# A minibinder for Elongator complex protein 6

We start with a 64-residue minibinder, two helices and a trailing loop, lying against Elongator complex protein 6 from Dermatophagoides. Every complex here is a computed model, and every binding outcome a prediction drawn from it.

The target: MLLKFQSLFELDKCRLIINTNRSPLISPFAFDLLLQQSVKNGQSILIVLLAQNLQHYSAVSMKCGINLKNYIDNGLVKVIDTFDYDTEIDSDQFVQNIESKLSVMPEKSIILIDDIQVFNSLGISARKTFLIIKKIQTILYKKQGKIFIGISMIQDDQSKWNLLINNLIFECDCWLDCDCPKTGYSQNINGILRCFNRSNQSNMELNYKISNRNIIFTKL

The starting binder: MKIVSEMTPEEKKELERKLKRRIKSLMYEIMENDEGDEEKSELQKLFNEYARLFGFPGFKFFEF

Here is the predicted structure of the unmutated complex.
């Protein structure tokens, strides 16, 4: 079954979308698809780039016919790119940068965060990460905005980090869980996507395959 | 009280609201403070109970 990403998962009514990727081998395609579709819809977007730099996302978008630079230049897309820092991220200043950009964005704006696991790798505590996300939720809740949070799953015994992830899944409107295929080494299948959408009470499990310009979903 | 299938829709909704409220409150308390094993154990029990009664799989996902 080949479907457009947003229509397949009915994301229009979702305010908090959580994408978990269960292996470092999994391409985090949901960020890219949502960015591309939101730009095409003329939605005001803040992208927070923790895992990949702006050059990466610009190249991916260009393969799909989207010149991301044009939308950055006209202000539709705002960027926080952590790879522009010469030093470690100052978490307080990072939060202030997010707050200042969100505060001037219009109603129904969207924030896309590619991978919050990077906060853990940078030594930012689970508690601090929780507080950052709660501030973002407070601002965008008032603006009827949307929040997308990508999370790379690593094998880790950090109890508060796992609690943070469980809290996000518990609160979300839609959980997109990407996993490796049951049987490895299939050239026709890259992985399994599980979608749990509370806004429409749906629960889906699909195979996916990433091609040059598309992602293809098929029933299991 | 253990038998959700015998509850009315309104009773199921109220039970779910109570569990959600308690889970959210305890999550905030643990994340805001450096709370000990008793609070974490209680939260795990609430997650397990919620998952058993209402079938949302994410709560058995990550042990903490």
């Amino acid at each position: 079954m080949l479907l457009k990403f947003q229509s397949l998962f009915e994301l229009d009514k979702c305010r908090l979308i959580i994408n978990t990727n269960r292996s470092p081998l999994i391409s985090p395609f949901a960020f890219d698809l949502l960015l591309q579709q939101s730009v095409k819809n003329g939605q005001s977007i803040l992208i927070v780039l923790l895992a990949q730099n702006l050059q990466h996302y610009s190249a991916v978008s260009m393969k799909c016919g989207i010149n991301l630079k044009n939308y950055i230049d006209n202000g539709l897309v705002k960027v926080i790119d952590t790879f522009d820092y010469d030093t470690e991220i100052d978490s307080d200043q990072f939060v202030q940068n997010i707050e200042s950009k969100l505060s001037v964005m219009p109603e129904k704006s969207i924030i896309l965060i590619d991978d919050i696991q990077v906060f853990n790798s940078l030594g930012i505590s689970a508690r601090k990460t929780f507080l950052i996300i709660k501030k973002i939720q407070t601002i965008l809740y008032k603006k009827q905005g949307k929040i997308f949070i990508g999370i790379s799953m690593i094998q880790d015994d950090q109890s508060k980090w796992n609690l943070l992830i469980n809290n996000l899944i518990f609160e979300c409107d839609c959980w997109l869980d990407c996993d490796c295929p049951k049987t490895g080494y299939s050239q026709n299948i890259n992985g399994i996507l599980r979608c749990f959408n509370r806004s429409n009470q749906s629960n889906m499990e699909l195979n996916y395959k990433i091609s040059n310009r598309n992602i293809i979903f098929t029933k299991l | 009280m253990k038998i959700v299938s015998e509850m009315t829709p309104e009773e199921k909704k109220e039970l779910e609201r109570k569990l959600k409220r308690r889970i959210k409150s305890l999550m905030y308390e643990i994340m805001e403070n450096d709370e000990g094993d008793e609070e974490k154990s209680e939260l795990q029990k609430l997650f397990n109970e919620y998952a058993r009664l209402f079938g949302f799989p994410g709560f058995k996902f990550f042990e903490f």

The binder's helices rest on the target's Phe130, Leu163, Leu164 and Phe170, with salt bridges to target Arg127 and Lys160. Its phenylalanine-rich tail reaches the target's Met153, Ile169 and Phe196. Each round mutates the best design so far, which we call the baseline.

Round 1. We begin with K20M+F56D. Binder Lys20 lies against target Phe170, and binder Phe56 against target Ile169, Phe196 and Arg198. The variant is predicted to perform worse than the baseline, so we keep the original. It has no reliable modelled placement, though putting a carboxylate beside hydrophobic side chains may be part of the cost.

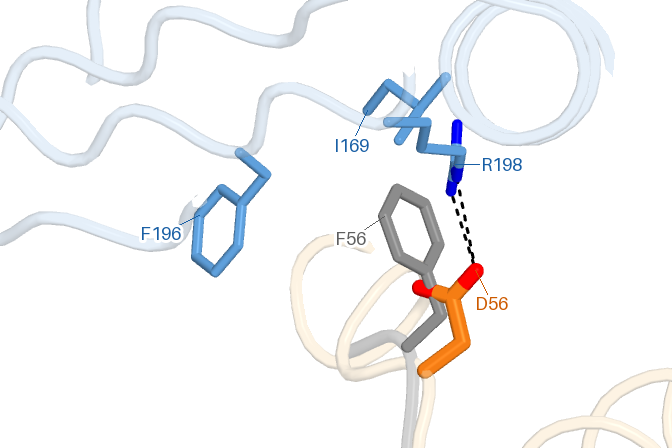
F56D beside target Ile169, Phe196 and Arg198, with the old side chain gray, the new one orange and target residues blue. Each close-up shows one of several predicted models, with close polar atoms joined by dashes; some don't hold up in repeat predictions, and the text doesn't count them.

Round 2. Next is F56L+K60H, changing that same phenylalanine and binder Lys60, which has no steady partner. Predicted affinity improves, and this becomes the baseline. Leu56 meets target Phe196, Gln201, Ser202 and Asn203, His60 hydrogen-bonds to target Arg22, and binder Phe59 picks up target Arg198. The tail seems to settle differently, but we cannot credit either mutation alone.

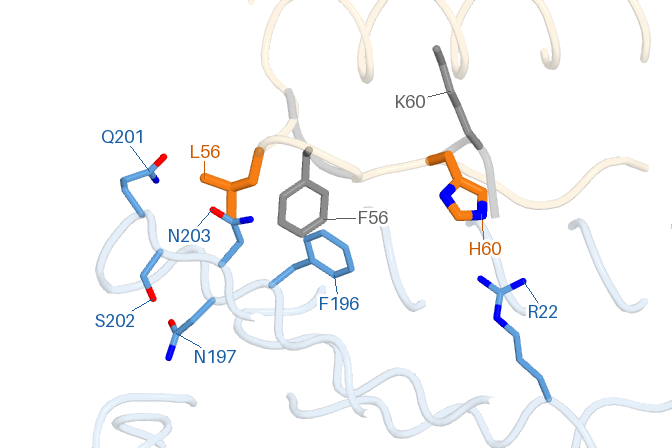
F56L+K60H near target Arg22, Phe196, Gln201 and Asn203, with the old binder laid onto the new pose.

Round 3. Y28R+H60K replaces binder Tyr28, which touches target Phe130, and turns His60, the partner of target Arg22, back into lysine. The predicted complex is far tighter, and we carry both mutations forward. Yet Arg28 has no steady contact, and Lys60 only grazes target Trp175. The benefit may be indirect: binder Met27 gains target Phe130 and Leu164, and binder Lys40 hydrogen-bonds to target Ser159, although the salt bridge to target Arg127 goes.

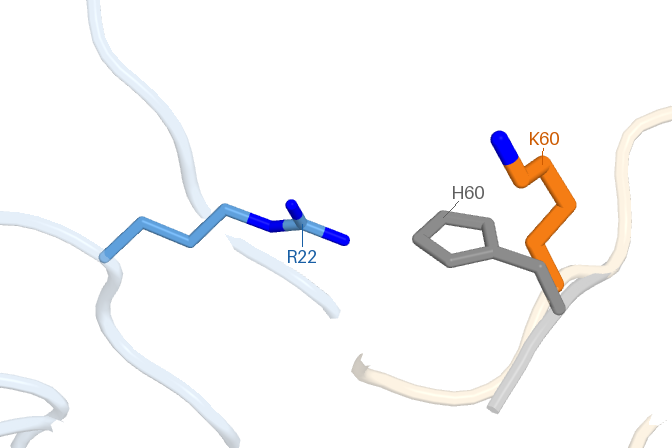
H60K shown with target Arg22.

Round 4. In K24D+F61M, binder Lys24 starts on target Phe170, and binder Phe61 on target Asn166, Ile169 and Phe170. We drop this variant, as its computed binding is far worse. Asp24 sits near target Glu171, and Met61 keeps only Asn166. Charge repulsion and lost hydrophobic cover probably both contribute.

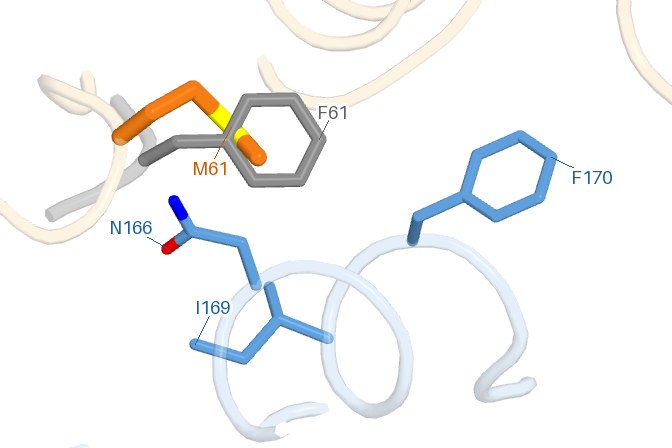
F61M beside target Asn166, Ile169 and Phe170.

Round 5. Y50M+K60E changes binder Tyr50, another neighbour of target Phe170, and reverses the charge of the lysine skimming target Trp175. The pair seems to diminish predicted affinity greatly. The model finds no dependable arrangement, so contacts cannot tell us whether the ring or the charge matters more.

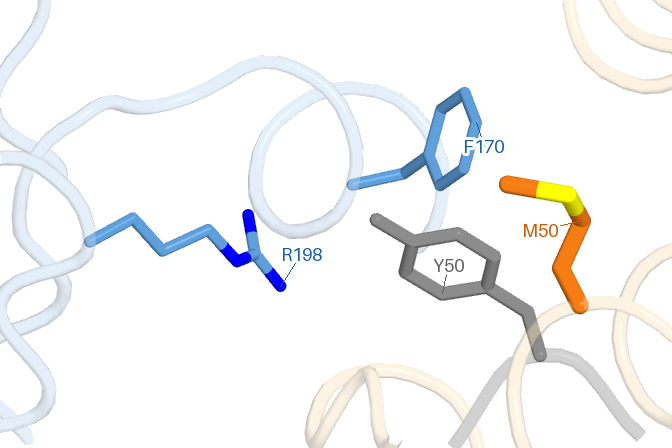
Y50M with target Phe170 and Arg198.

Round 6. Now take M31L+F59L. Binder Met31 nestles among target Ala126, Phe130, Lys160 and Leu164, its backbone hydrogen-bonded to Arg127, while binder Phe59 covers target Ile169, Trp175 and Phe196. This variant is predicted to perform far worse than the baseline. Leu31 keeps Phe130 and Leu164 but shifts toward target Leu163 and Asn167, and Leu59 trades Ile169 and Trp175 for target Arg194. Both sites stay hydrophobic, which suggests that shape matters too.

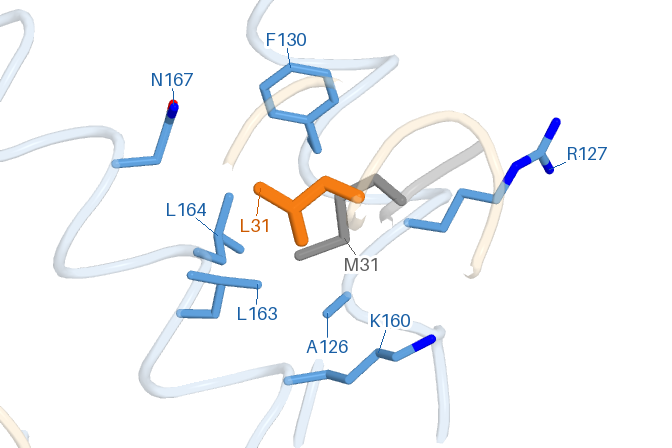
M31L among target Ala126, Arg127, Phe130, Leu163 and Leu164.

Round 7. P57E+F61N alters binder Pro57, whose backbone hydrogen-bonds to target Asn203, and binder Phe61, over target Asn166, Ile169 and Phe170. Expected affinity falls far below the baseline. There is no trustworthy pose to inspect, but a small polar amide is plausibly a poor substitute for a ring on that largely hydrophobic patch.

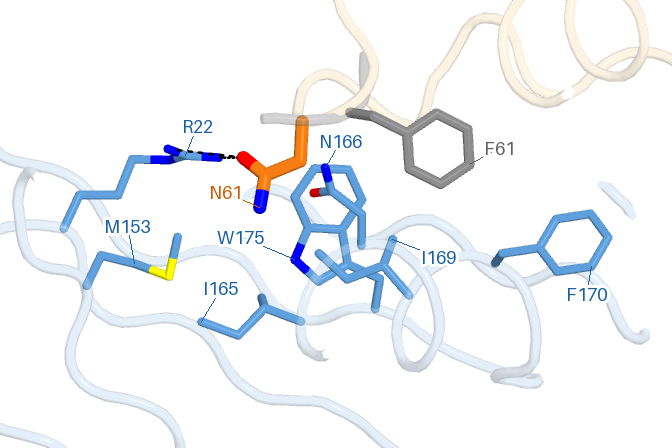
F61N with nearby target residues, including Asn166, Ile169 and Phe170.

Round 8. With F47L+F64N, we change binder Phe47, spanning target Leu163, Asn166, Asn167 and Phe170, and binder Phe64, on target Asn162 and Leu163. The modelled complex is much looser. Leu47 holds only Asn166 and Phe170, and Asn64 makes just glancing contact. Both mutations withdraw packing from target Leu163, a possible shared cause.

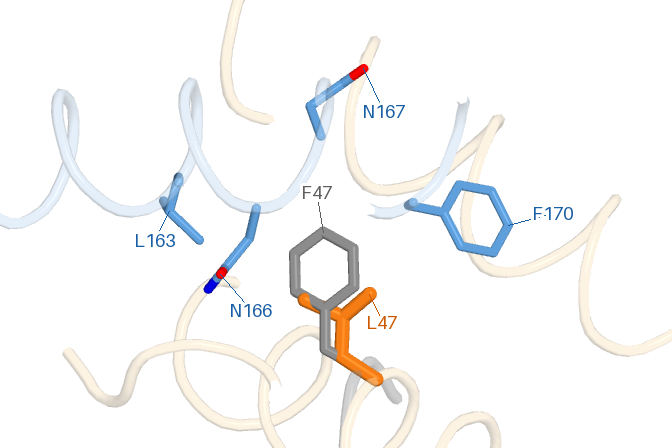
F47L facing target Leu163, Asn166, Asn167 and Phe170.

Round 9. L43K+F59L replaces binder Leu43, which rests on target Leu163, and again the ring covering target Ile169, Trp175 and Phe196. This one is set aside, with far weaker predicted binding. Its placement is uncertain. A charge beside Leu163 could be costly, but F59L may account for the loss as well.

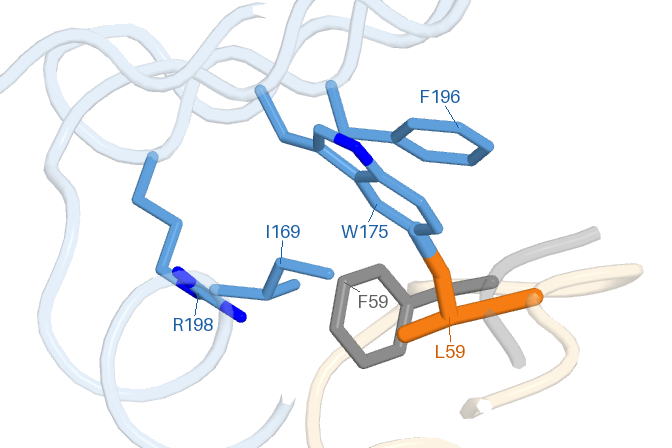
F59L near target Ile169, Trp175, Phe196 and Arg198.

Round 10. R52F+P57E pairs binder Arg52, which has no lasting target contact, with the proline whose backbone bonds to target Asn203. Together they appear to cut computed affinity sharply. Neither new residue engages the target steadily, and that hydrogen bond disappears. Glutamate has a backbone carbonyl too, so proline's role may be to shape the loop.

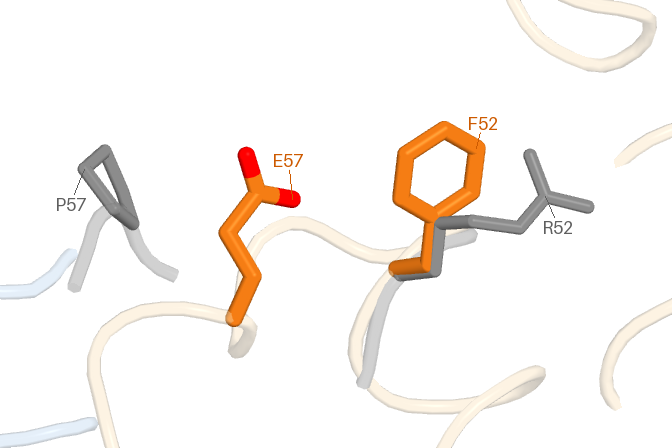
R52F+P57E, with the old binder laid onto the new pose and no target residue close enough to draw.

Round 11. For K20V+L56S, recall that binder Lys20 touches target Phe170, while binder Leu56 now touches target Phe196 and Gln201. In the prediction, this variant fares far worse than the baseline. Val20 still reaches Phe170, but Ser56 contacts only target Asn203. Serine is perhaps too small and polar to cover Phe196.

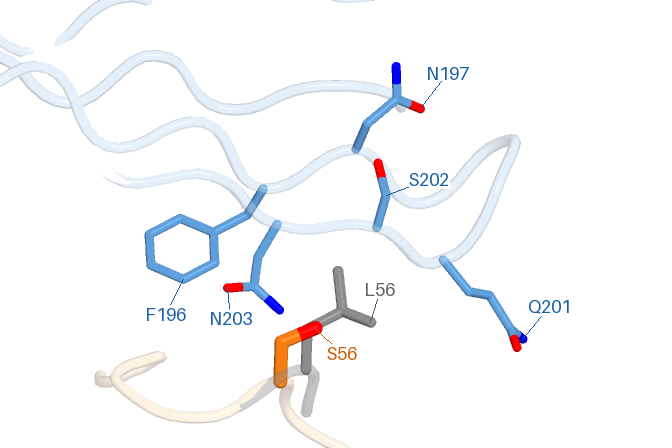
L56S beside target Phe196, Gln201, Ser202 and Asn203.

Round 12. K20R+I30L makes conservative swaps at the same lysine and at binder Ile30, which leans on target Lys160 and Leu163. Predicted affinity is greatly diminished. Arg20 keeps target Phe170 but approaches the like-charged target Arg198, and Leu30 loses Lys160. Binder Met27 also leaves target Phe130, Leu163 and Leu164, so both repulsion and disturbed helix packing are plausible.

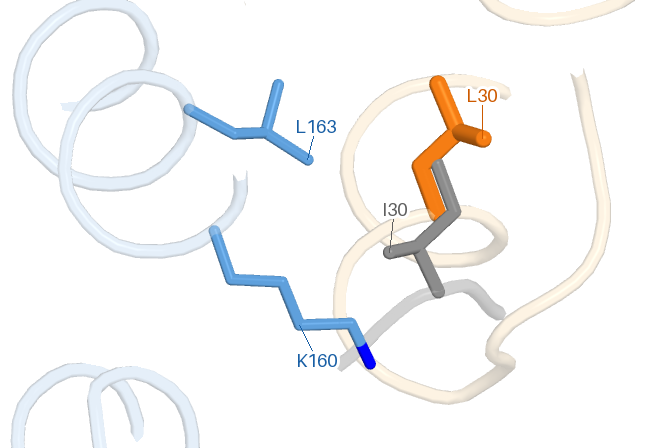
I30L next to target Lys160 and Leu163.

Round 13. F47V+F62L revisits the ring spanning target Leu163 and Phe170 and changes binder Phe62, seated among the target's Thr20, Arg22, Met153, Ile165, Ile169 and Trp175. The complex is expected to be far looser. Val47 has no steady contact. Leu62 retains the backbone hydrogen bond to target Asn166 but loses target Thr20, Arg22, Ile169 and Trp175. The smaller side chains apparently lack the reach.

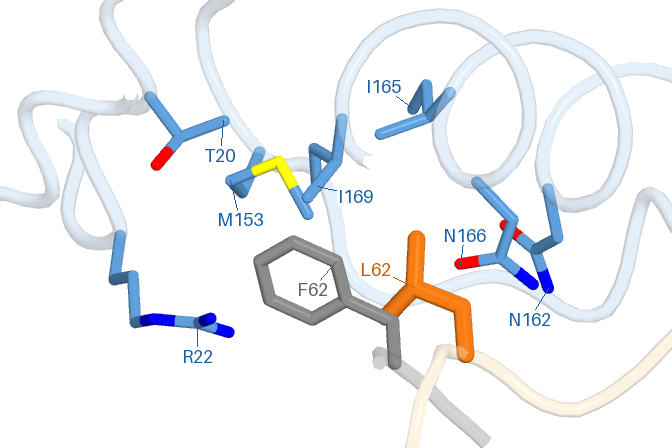
F62L among target Thr20, Arg22, Met153, Ile165 and Ile169.

Round 14. F47Y+F64W enlarges binder Phe47 and Phe64, both of which border target Leu163. We discard it, since modelled binding is much worse. Tyr47 hydrogen-bonds to the backbone of target Asn167 but leaves Leu163, while Trp64 adds target Ser159 and Asn166. The first helix loses contacts with target Arg127, Leu164 and Phe170, hinting that extra bulk unseats it.

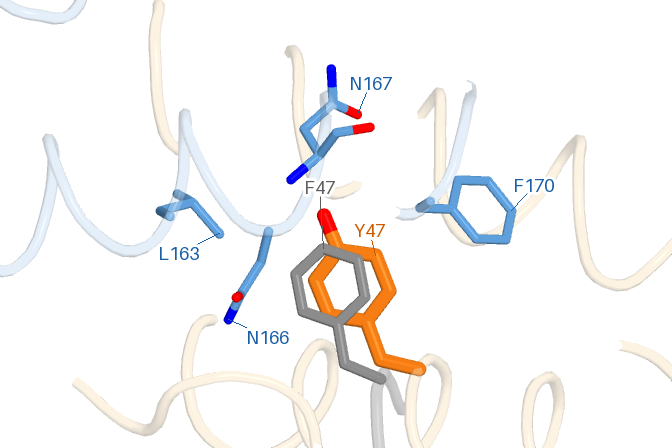
F47Y alongside target Leu163, Asn166, Asn167 and Phe170.

Round 15. K20E+M31I changes binder Lys20, on target Phe170, and the methionine among target Ala126, Phe130, Lys160 and Leu164. This seems to lower predicted affinity steeply. Glu20 still touches Phe170, but Ile31 meets only target Arg127 and Phe130. As with leucine, a branched chain may be unable to follow methionine's path.

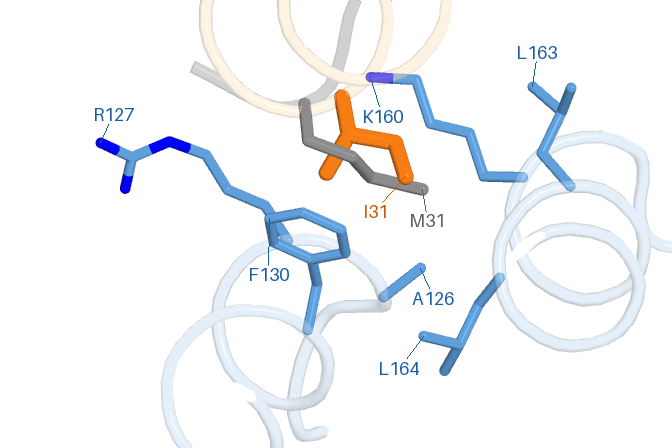
M31I with target Ala126, Arg127, Phe130, Lys160 and Leu164.

Round 16. I23A+F62W shrinks binder Ile23, on target Phe170, and enlarges binder Phe62, in the pocket around target Met153. The variant is computed to perform far worse than the baseline. Ala23 still meets Phe170, and Trp62 keeps most pocket contacts, so the local picture explains little. Elsewhere, binder Met27 loses target Leu164 and binder Lys40 its bond to target Ser159, perhaps reflecting a shifted fit.

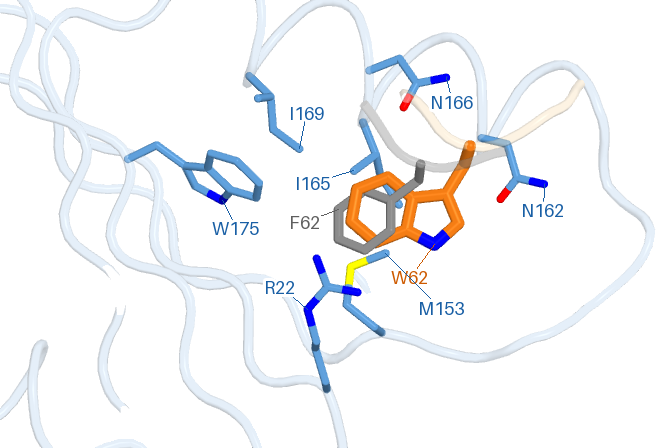
F62W among target Arg22, Met153, Ile165, Ile169 and Trp175.

Round 17. K20W+P57M replaces binder Lys20, against target Phe170, and binder Pro57, hydrogen-bonded to target Asn203. Expected affinity drops far below the baseline. No convincing pose emerges, leaving the cause open, though the result fits the idea that proline organizes the tail.

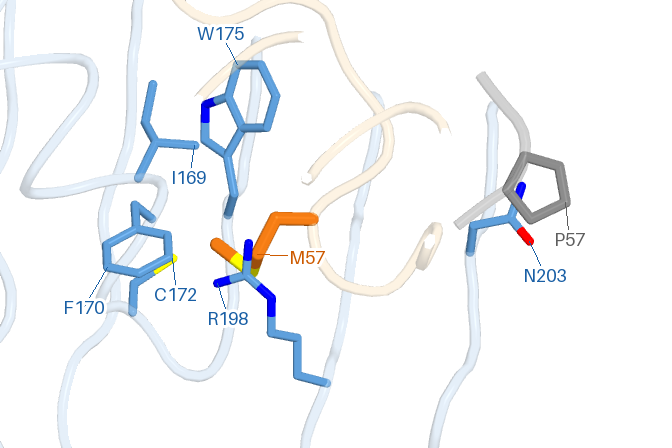
P57M near target Ile169, Trp175, Arg198 and Asn203, with the variant laid onto the earlier design's pose.

The best design overall is therefore the one from round 3, predicted to bind far better than the start. Because position 60 returns to lysine, its net change is Y28R+F56L.

The final binder: MKIVSEMTPEEKKELERKLKRRIKSLMREIMENDEGDEEKSELQKLFNEYARLFGLPGFKFFEF

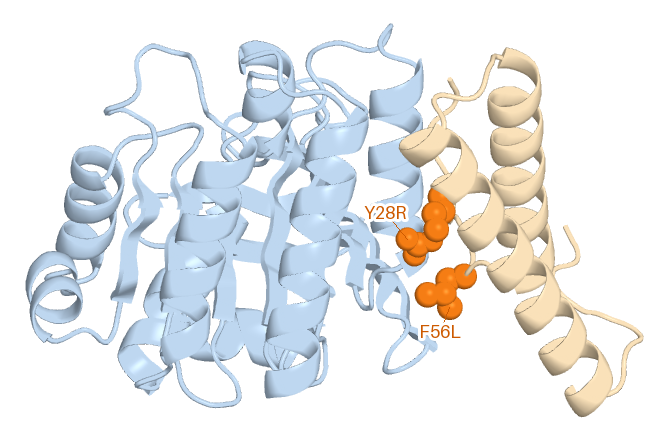
The whole final complex, with the target pale blue, the binder pale orange and the Y28R+F56L side chains as orange spheres.

So what does this target want? Our mutations come in pairs, so preferences at single positions remain inferences. The predictions favor closely fitted hydrophobic cover over the target's Phe130, Leu163, Leu164 and Phe170. On the binder's helices, that means flexible methionines at 27 and 31, aliphatic Ile23, Ile30 and Leu43, and aromatic Phe47 and Tyr50, with Lys20 and Lys24 also lying against target Phe170. Binder Asp34 and Lys40 add polar links to target Lys160 and Ser159, while position 28 needs no steady contact.

In the binder's tail, the predictions favor leucine at 56, proline at 57 and phenylalanines at 59, 61, 62 and 64, with Phe62 filling the pocket by target Met153 and Trp175. They argue against polar or charged replacements at the hydrophobic positions, like charges near target Glu171 or Arg198, branching at binder position 31, and either shrinking or enlarging the rings at 47, 62 and 64.